# Mutating a minibinder against Meiotically up-regulated gene 113

The target was the protein annotated as Meiotically up-regulated gene 113 from Prevotellaceae, and the sequence used may represent one domain of it. Its site was largely helical, with aromatic and aliphatic side chains lying among polar and charged ones. The binder was a 73-residue minibinder that met this surface with its first and third helices.

Target sequence: MLYFIKSGNYCKIGFSKDRNALLTRLRAYLTHNPSFQILDIRKGDQITEKHLHSLIPKGLHHYGEWCVWNKEIAQIWLRAYKVKPEEPIEEYFIKRNKIINRAIVKEYQDTFFYNLIRYFKKESNLDMSEPDEKEWRTP

Starting binder sequence: SRLAEEVKRLLRVFMYASAKGLGIDGKRFAPQIEDKLDEIARRLAGRDDPDPEEVARELQREVSAFLDELEAQ

Here is the predicted structure of the unmutated complex.
């Protein structure tokens, strides 16, 4: 899967093989980093990721795979997925962010309640949480 | 009672994390979230011989609807 994320004035196009590991990582970022935004998630392979990185102007690279935020990078992403939004690009990604955040929360809900059933049935024998999930403490 | 307290503890962590993911201000809505958690815990504590799958399905629907209600505000 390819993902397009923003943090402050920087953005990244990244790749993950494992959907569950990606969603777990992105959920952690959403809870710990208030400036973190998921702009889009799409199907794709590592070859596609490398191709998209090769299209990014060298002047926009910052550190590692992170780039300075620029609409040119957003246009590279939209063109790769043949997206031609009628609205401004910023509004398009706001809508994508809302859809993706809802999907992440739904996956978390499904996992949480599945584990809650296991807890009710075998409370003396099993850990309720998966090894990669974190318990959140909030005021 | 012990089960109800543990469910309340787990559900609290889940609800604040889910609210944050949905863009719901947990500080602003903390009174309503805590009231919902207390209501669920009281109901579980008063329940005789609950079916685990029935309880979990009911909680999932209830929590989903509650979070949707907060998001609409």

All structures and binding outcomes here came from a model, and none was measured. At each step, a script mutated the incumbent, meaning the best design so far, and the variant was compared with it.

## Step 1: Leu11 to Lys

It would seem that mutating Leu11 to Lys left predicted affinity for the target far lower. In the starting design, this leucine on the binder's first helix rested against target Phe112 and Phe113. With lysine, the model could not place the binder reliably, so there were no new contacts to inspect. A likely cause was the cost of burying a charge against aromatic rings. The starting design remained the incumbent.

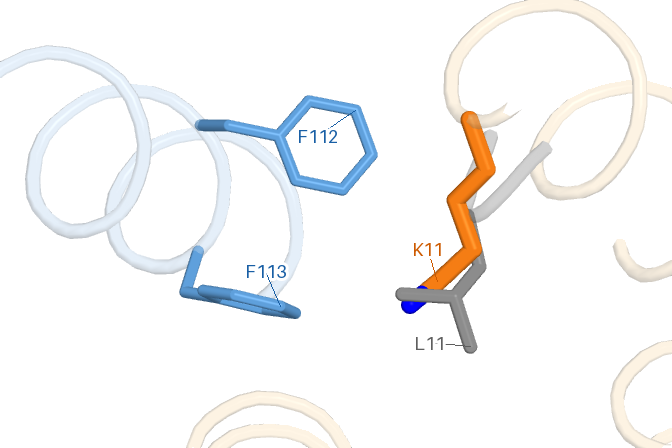
Leu11 to Lys beside target Phe112 and Phe113, with the old side chain in gray, the new one in orange and target residues in blue. Only one of the repeated predictions is pictured each time, with dashes for its possible hydrogen bonds; the discussion ignores those that don't recur across predictions.

## Step 2: Leu10 to Arg

Due to the mutation of Leu10 to Arg, the modelled interaction was reinforced. Leucine, also on the first helix, had touched target Phe112, and arginine kept that contact while reaching Tyr119. Its long side chain and flat guanidinium group can lie along aromatic rings with the charge still exposed to water, which may explain the gain. This variant became the incumbent.

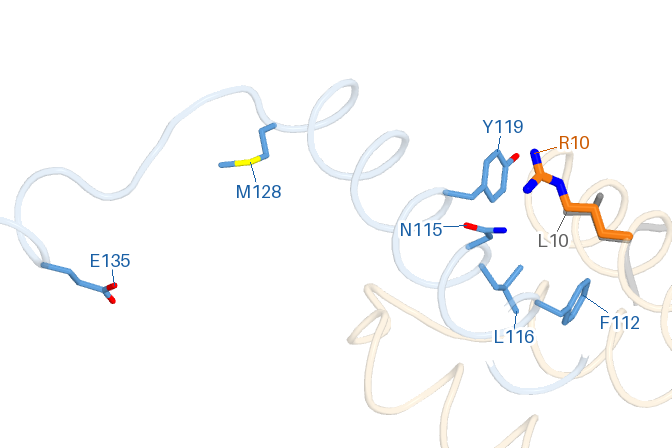
Leu10 to Arg, shown with target Phe112, Asn115, Leu116 and Tyr119 among the surrounding residues.

## Step 3: Leu11 to Met

Against the target, the Leu11 to Met variant was predicted to perform on par with the incumbent. Methionine met target Phe112 and Phe113 as leucine had, although binder Gln60 lost its contact with target Gln109. Set beside the lysine result, this suggested that the position could accept a long, flexible side chain provided it was nonpolar. Leu11 was kept.

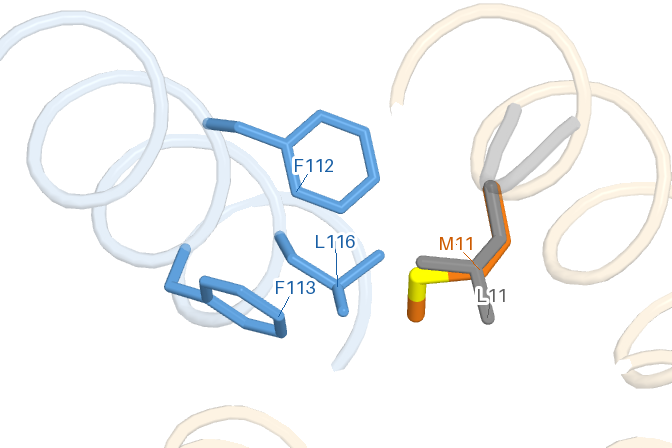
Leu11 to Met with target Phe112, Phe113 and Leu116.

## Step 4: Val7 to Phe

The computed interaction of the Val7 to Phe variant lost strength against the incumbent. Valine, on the first helix, had sat against target Phe120, and phenylalanine touched Leu116 as well. Elsewhere, however, binder Leu3 came away from target Tyr119 and binder Val55 from Phe120. The ring was probably too bulky for the space, making its extra contact at the expense of its neighbours. Val7 stayed.

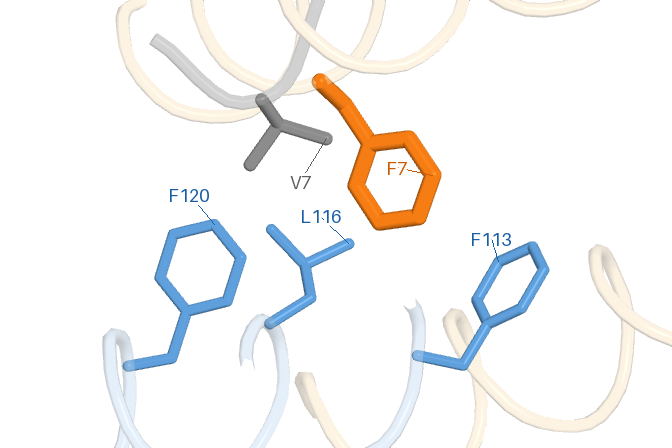
Val7 to Phe with target Phe113, Leu116 and Phe120.

## Step 5: Phe14 to Asn

Mutating Phe14 to Asn appeared to leave predicted affinity higher. The phenylalanine, midway along the first helix, had lain against target Tyr108, Gln109, Phe112 and Phe113. Asparagine gave up Phe113, retained Tyr108 and Phe112, and formed a hydrogen bond to Gln109. Binder Ser18 gained a hydrogen bond to the same glutamine, while packing was lost between binder Lys20 and target Leu30, and between binder Gln60 and target Gln109.

The amide of Gln109 was plausibly better served by polar partners than by a large ring, enough to outweigh the lost packing. Asn14 was carried forward.

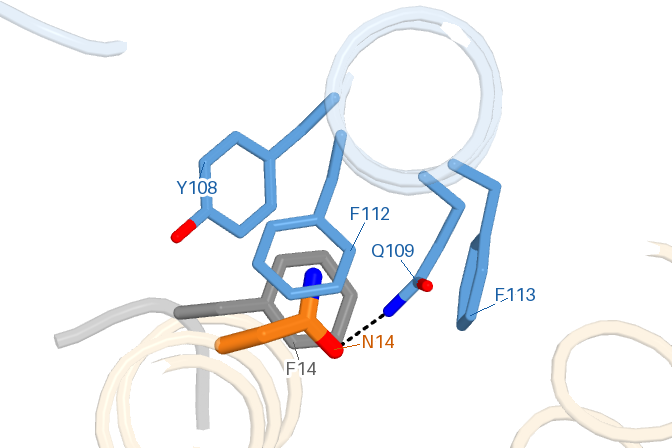
Phe14 to Asn with target Tyr108, Gln109, Phe112 and Phe113.

## Step 6: Gly21 to Pro

With Gly21 mutated to Pro, the predicted interaction was reinforced. Glycine, toward the end of the first helix, had only grazed target Asn101 and Val105. Proline settled against both of them and Leu30, and its backbone made a hydrogen bond to Asn101. Next door, binder Lys20 picked up a hydrogen bond to the backbone of target Thr31, one also seen in the starting design.

Proline supplies a compact nonpolar ring and restricts the backbone, so it may have both filled a gap and steadied this segment. The Pro21 variant became the incumbent.

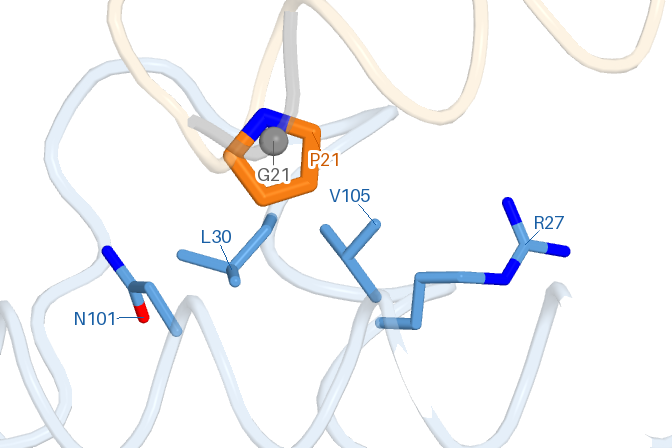
Gly21 to Pro with target Arg27, Leu30, Asn101 and Val105.

## Step 7: Leu3 to Met

The Leu3 to Met variant performed on par with the incumbent in the prediction. Near the start of the first helix, leucine had touched target Tyr119, Phe120 and Glu123, whereas methionine kept only Phe120. The lost contacts apparently contributed little at this edge of the interface. Leu3 was retained.

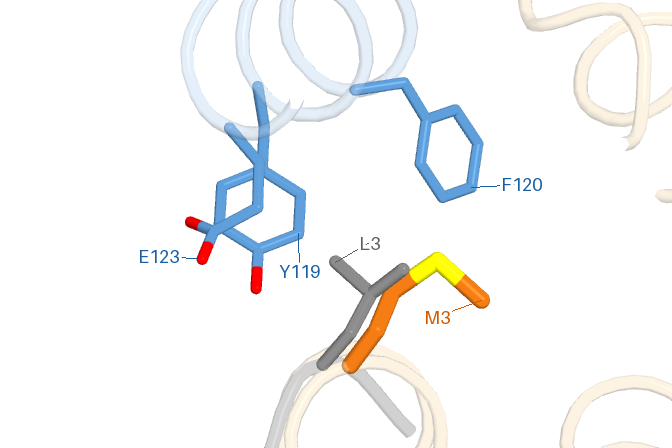
Leu3 to Met with target Tyr119, Phe120 and Glu123.

## Step 8: Glu6 to Lys

The interaction made by the Glu6 to Lys variant kept the incumbent's predicted strength. Both side chains leaned on target Tyr119 from the first helix, and the reversed charge found no new partner. That contact presumably relied on the hydrocarbon stem the two residues share. The mutation was not adopted at this step.

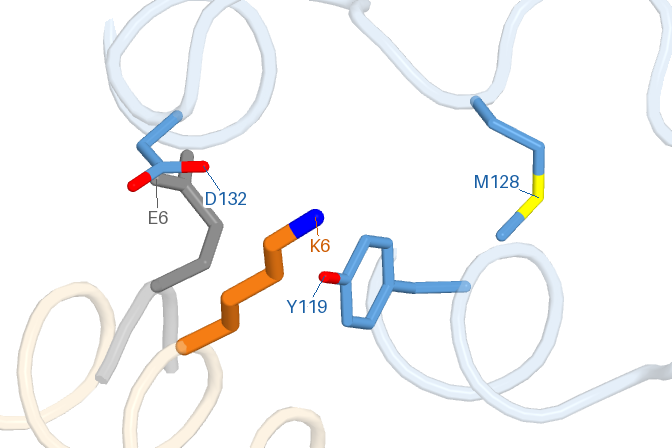
Glu6 to Lys with target Tyr119, Met128 and Asp132.

## Step 9: Glu53 to Pro

It would seem that mutating Glu53 to Pro left computed affinity where it was. Glutamate, near the start of the binder's third helix, had packed against target Ile117 and formed a salt bridge with Lys121. Proline lost the bridge and merely brushed Ile117 and Trp136, while binder Arg57 came to rest on Trp136. Either that new contact compensated or the bridge had been worth little. The incumbent was unchanged.

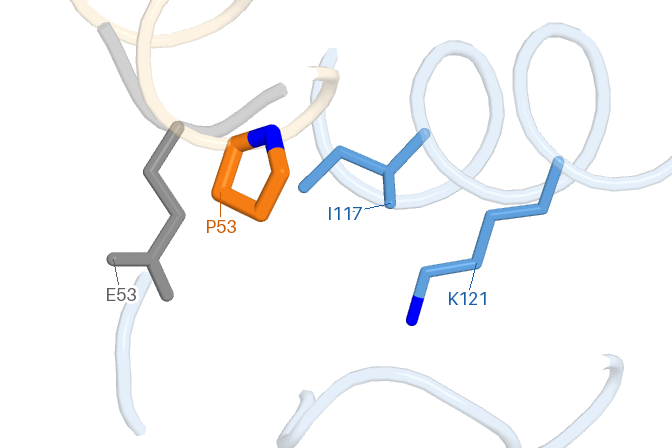
Glu53 to Pro with target Ile117 and Lys121.

## Step 10: Glu53 to Ser

The mutation of Glu53 to Ser left the modelled interaction undisturbed. Serine also gave up the salt bridge to target Lys121 and made only glancing contact with Ile117 and Trp136, this time with no gain elsewhere. This suggested that the bridge was dispensable, as ion pairs exposed to water often are. Glu53 stayed in place.

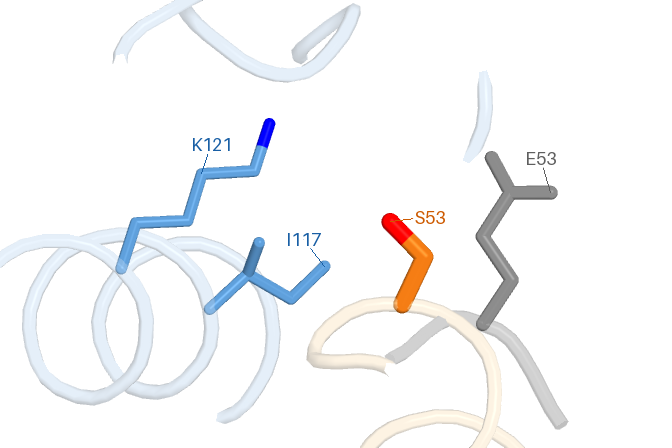
Glu53 to Ser with target Ile117 and Lys121.

## Step 11: Glu53 to Asp

Against the target, the Glu53 to Asp variant was computed to perform about as well as the incumbent. The shorter acid preserved the salt bridge with target Lys121 but no longer packed against Ile117. Taken with proline and serine, it implied that neither of the glutamate's contacts mattered much. Aspartate was not carried forward.

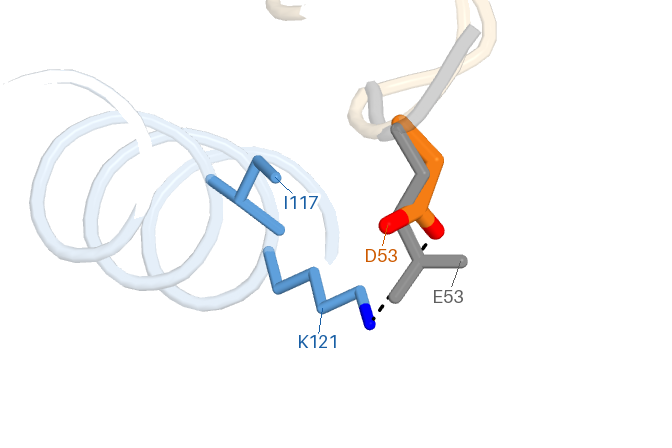
Glu53 to Asp with target Ile117 and Lys121.

## Step 12: Leu3 to Ala

The Leu3 to Ala variant held the predicted strength of the incumbent. In place of leucine's packing against target Tyr119, Phe120 and Glu123, alanine offered only a faint touch on Tyr119. Removing most of the side chain was a sterner test than methionine, and it supported the view that this position bore little load. Leu3 remained.

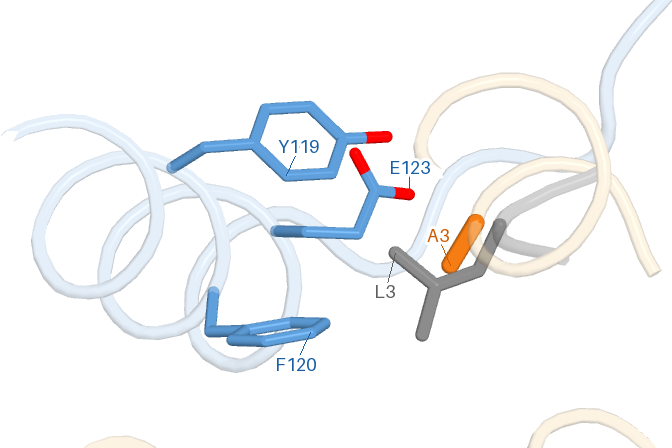
Leu3 to Ala with target Tyr119, Phe120 and Glu123.

## Step 13: Val13 to Ile

Mutating Val13 to Ile seemed to leave predicted affinity unchanged. Both residues only skimmed target Tyr108 from the first helix, so the additional carbon evidently found no more surface to cover. Val13 was kept.

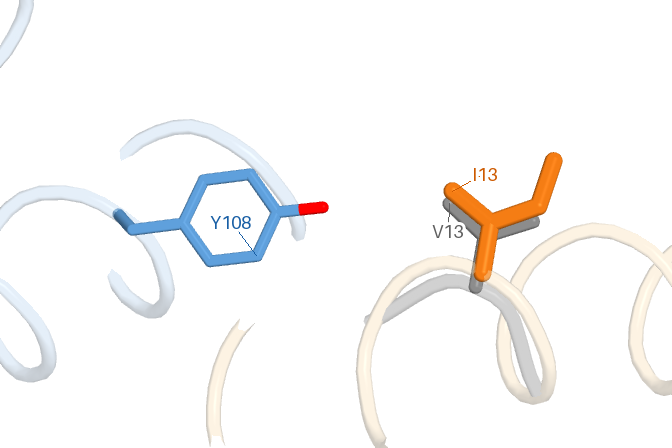
Val13 to Ile with target Tyr108.

## Step 14: Leu11 to Val

After Leu11 was mutated to Val, the computed interaction was undisturbed. The shorter side chain still met target Phe112 but no longer reached Phe113, which binder Leu59, Gln60 and Val63 covered from the third helix. Across valine, methionine and lysine, nonpolar character appeared to matter more here than exact size. The incumbent kept Leu11.

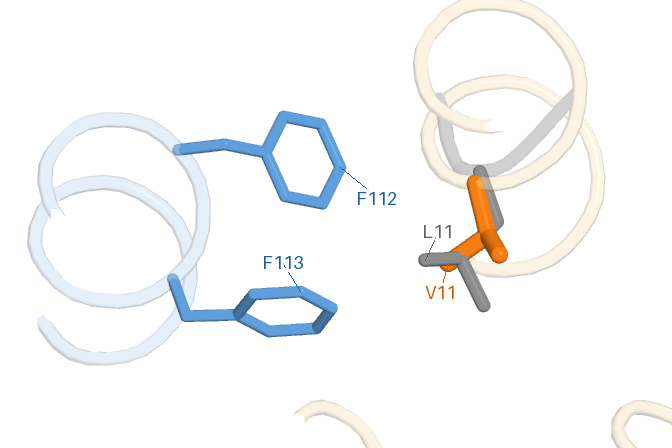
Leu11 to Val with target Phe112 and Phe113.

## Step 15: Leu3 to Met and Pro50 to Ile

The variant combining Leu3 to Met with Pro50 to Ile was predicted to perform on par with the incumbent. Met3 again kept target Phe120 while losing Tyr119 and Glu123. Pro50, in the loop before the third helix, had made no consistent contact with the target, and isoleucine there reached Phe120. With binder Val7, Pro52 and Val55 already around that ring, further coverage may have had little to offer. Neither mutation was kept.

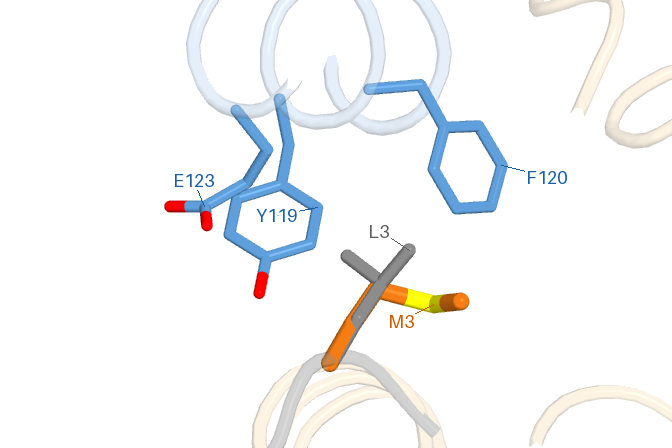
Leu3 to Met, one of the paired mutations, with target Tyr119, Phe120 and Glu123.

## Step 16: Glu6 to Lys and Glu53 to Ile

The modelled interaction of the variant carrying Glu6 to Lys and Glu53 to Ile gained strength over the incumbent. Lys6 stayed against target Tyr119 and now formed a salt bridge with Glu123. Ile53 kept the contact with target Ile117 and exchanged the Lys121 bridge for packing against Met128 and Pro131, in a target loop. Binder Val7 gained target Leu116, and binder Pro52 gained Ile117 and Leu126. Meanwhile, binder Leu3 let go of target Tyr119, and Pro52 of Lys121.

Isoleucine plausibly engaged a nonpolar patch that proline, serine and the acids had left unused. Lys6 alone had made no predicted difference, but Ile53 was never tried alone and the Lys6 salt bridge appeared only in combination. The gain therefore belonged to the pair, and both mutations entered the incumbent.

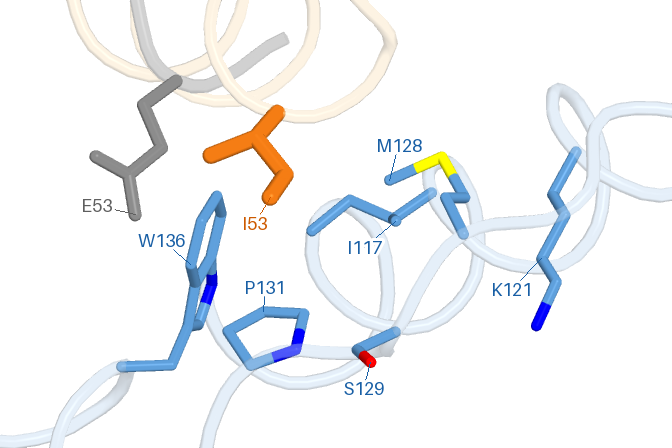
Glu53 to Ile, one of the paired mutations, with target Ile117, Lys121, Met128, Ser129, Pro131 and Trp136.

## Step 17: Leu11 to Lys and Ala17 to Leu

It would seem that mutating Leu11 to Lys together with Ala17 to Leu left predicted affinity far lower. In the incumbent's first helix, Leu11 had rested on target Phe112 and Phe113, and Ala17 on Tyr108. The variant yielded no dependable bound arrangement. Lys11 alone had done the same to the starting design, making it the likely cause and leaving the effect of Leu17 unknown. Both mutations were discarded.

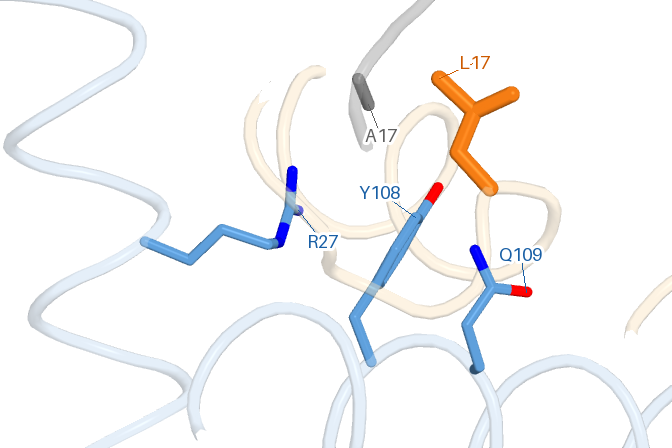
Ala17 to Leu, with the variant laid onto the earlier design's pose, beside target Arg27, Tyr108 and Gln109.

## The resulting design

The best design overall came from step 16 and carried Glu6 to Lys, Leu10 to Arg, Phe14 to Asn, Gly21 to Pro and Glu53 to Ile. It was predicted to bind far better than the starting design, and its interface was modelled with confidence.

Final binder sequence: SRLAEKVKRRLRVNMYASAKPLGIDGKRFAPQIEDKLDEIARRLAGRDDPDPIEVARELQREVSAFLDELEAQ

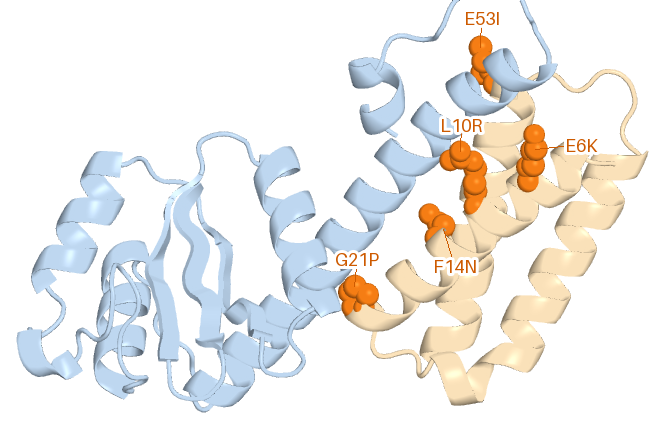
The whole final complex, with the target in pale blue, the binder in pale orange and the side chains that differ from the start as orange spheres.

## What this target wants from a binder

The predictions favored nonpolar cover over target Phe112, Phe113, Leu116, Ile117 and Phe120. At binder position 11, leucine, methionine and valine all served, and at position 7 the compact valine was preferred to phenylalanine. Binder Pro52, Val55, Ala56, Leu59 and Val63 completed this surface, although they were never varied.

Around that core, the predictions favored Arg10 lying along target Phe112 and Tyr119, a small polar Asn14 sharing target Gln109 with binder Ser18, and Pro21 fitting against target Leu30, Asn101 and Val105. They also favored the pairing of Lys6, near target Glu123, with a nonpolar Ile53 reaching target Met128 and Pro131.

Little was predicted to come from the substitutions tried at binder positions 3, 13 and 50, or from preserving the salt bridge to target Lys121. The things to avoid, according to the model, were a bulky ring at position 7 and, above all, a buried charge such as lysine at position 11.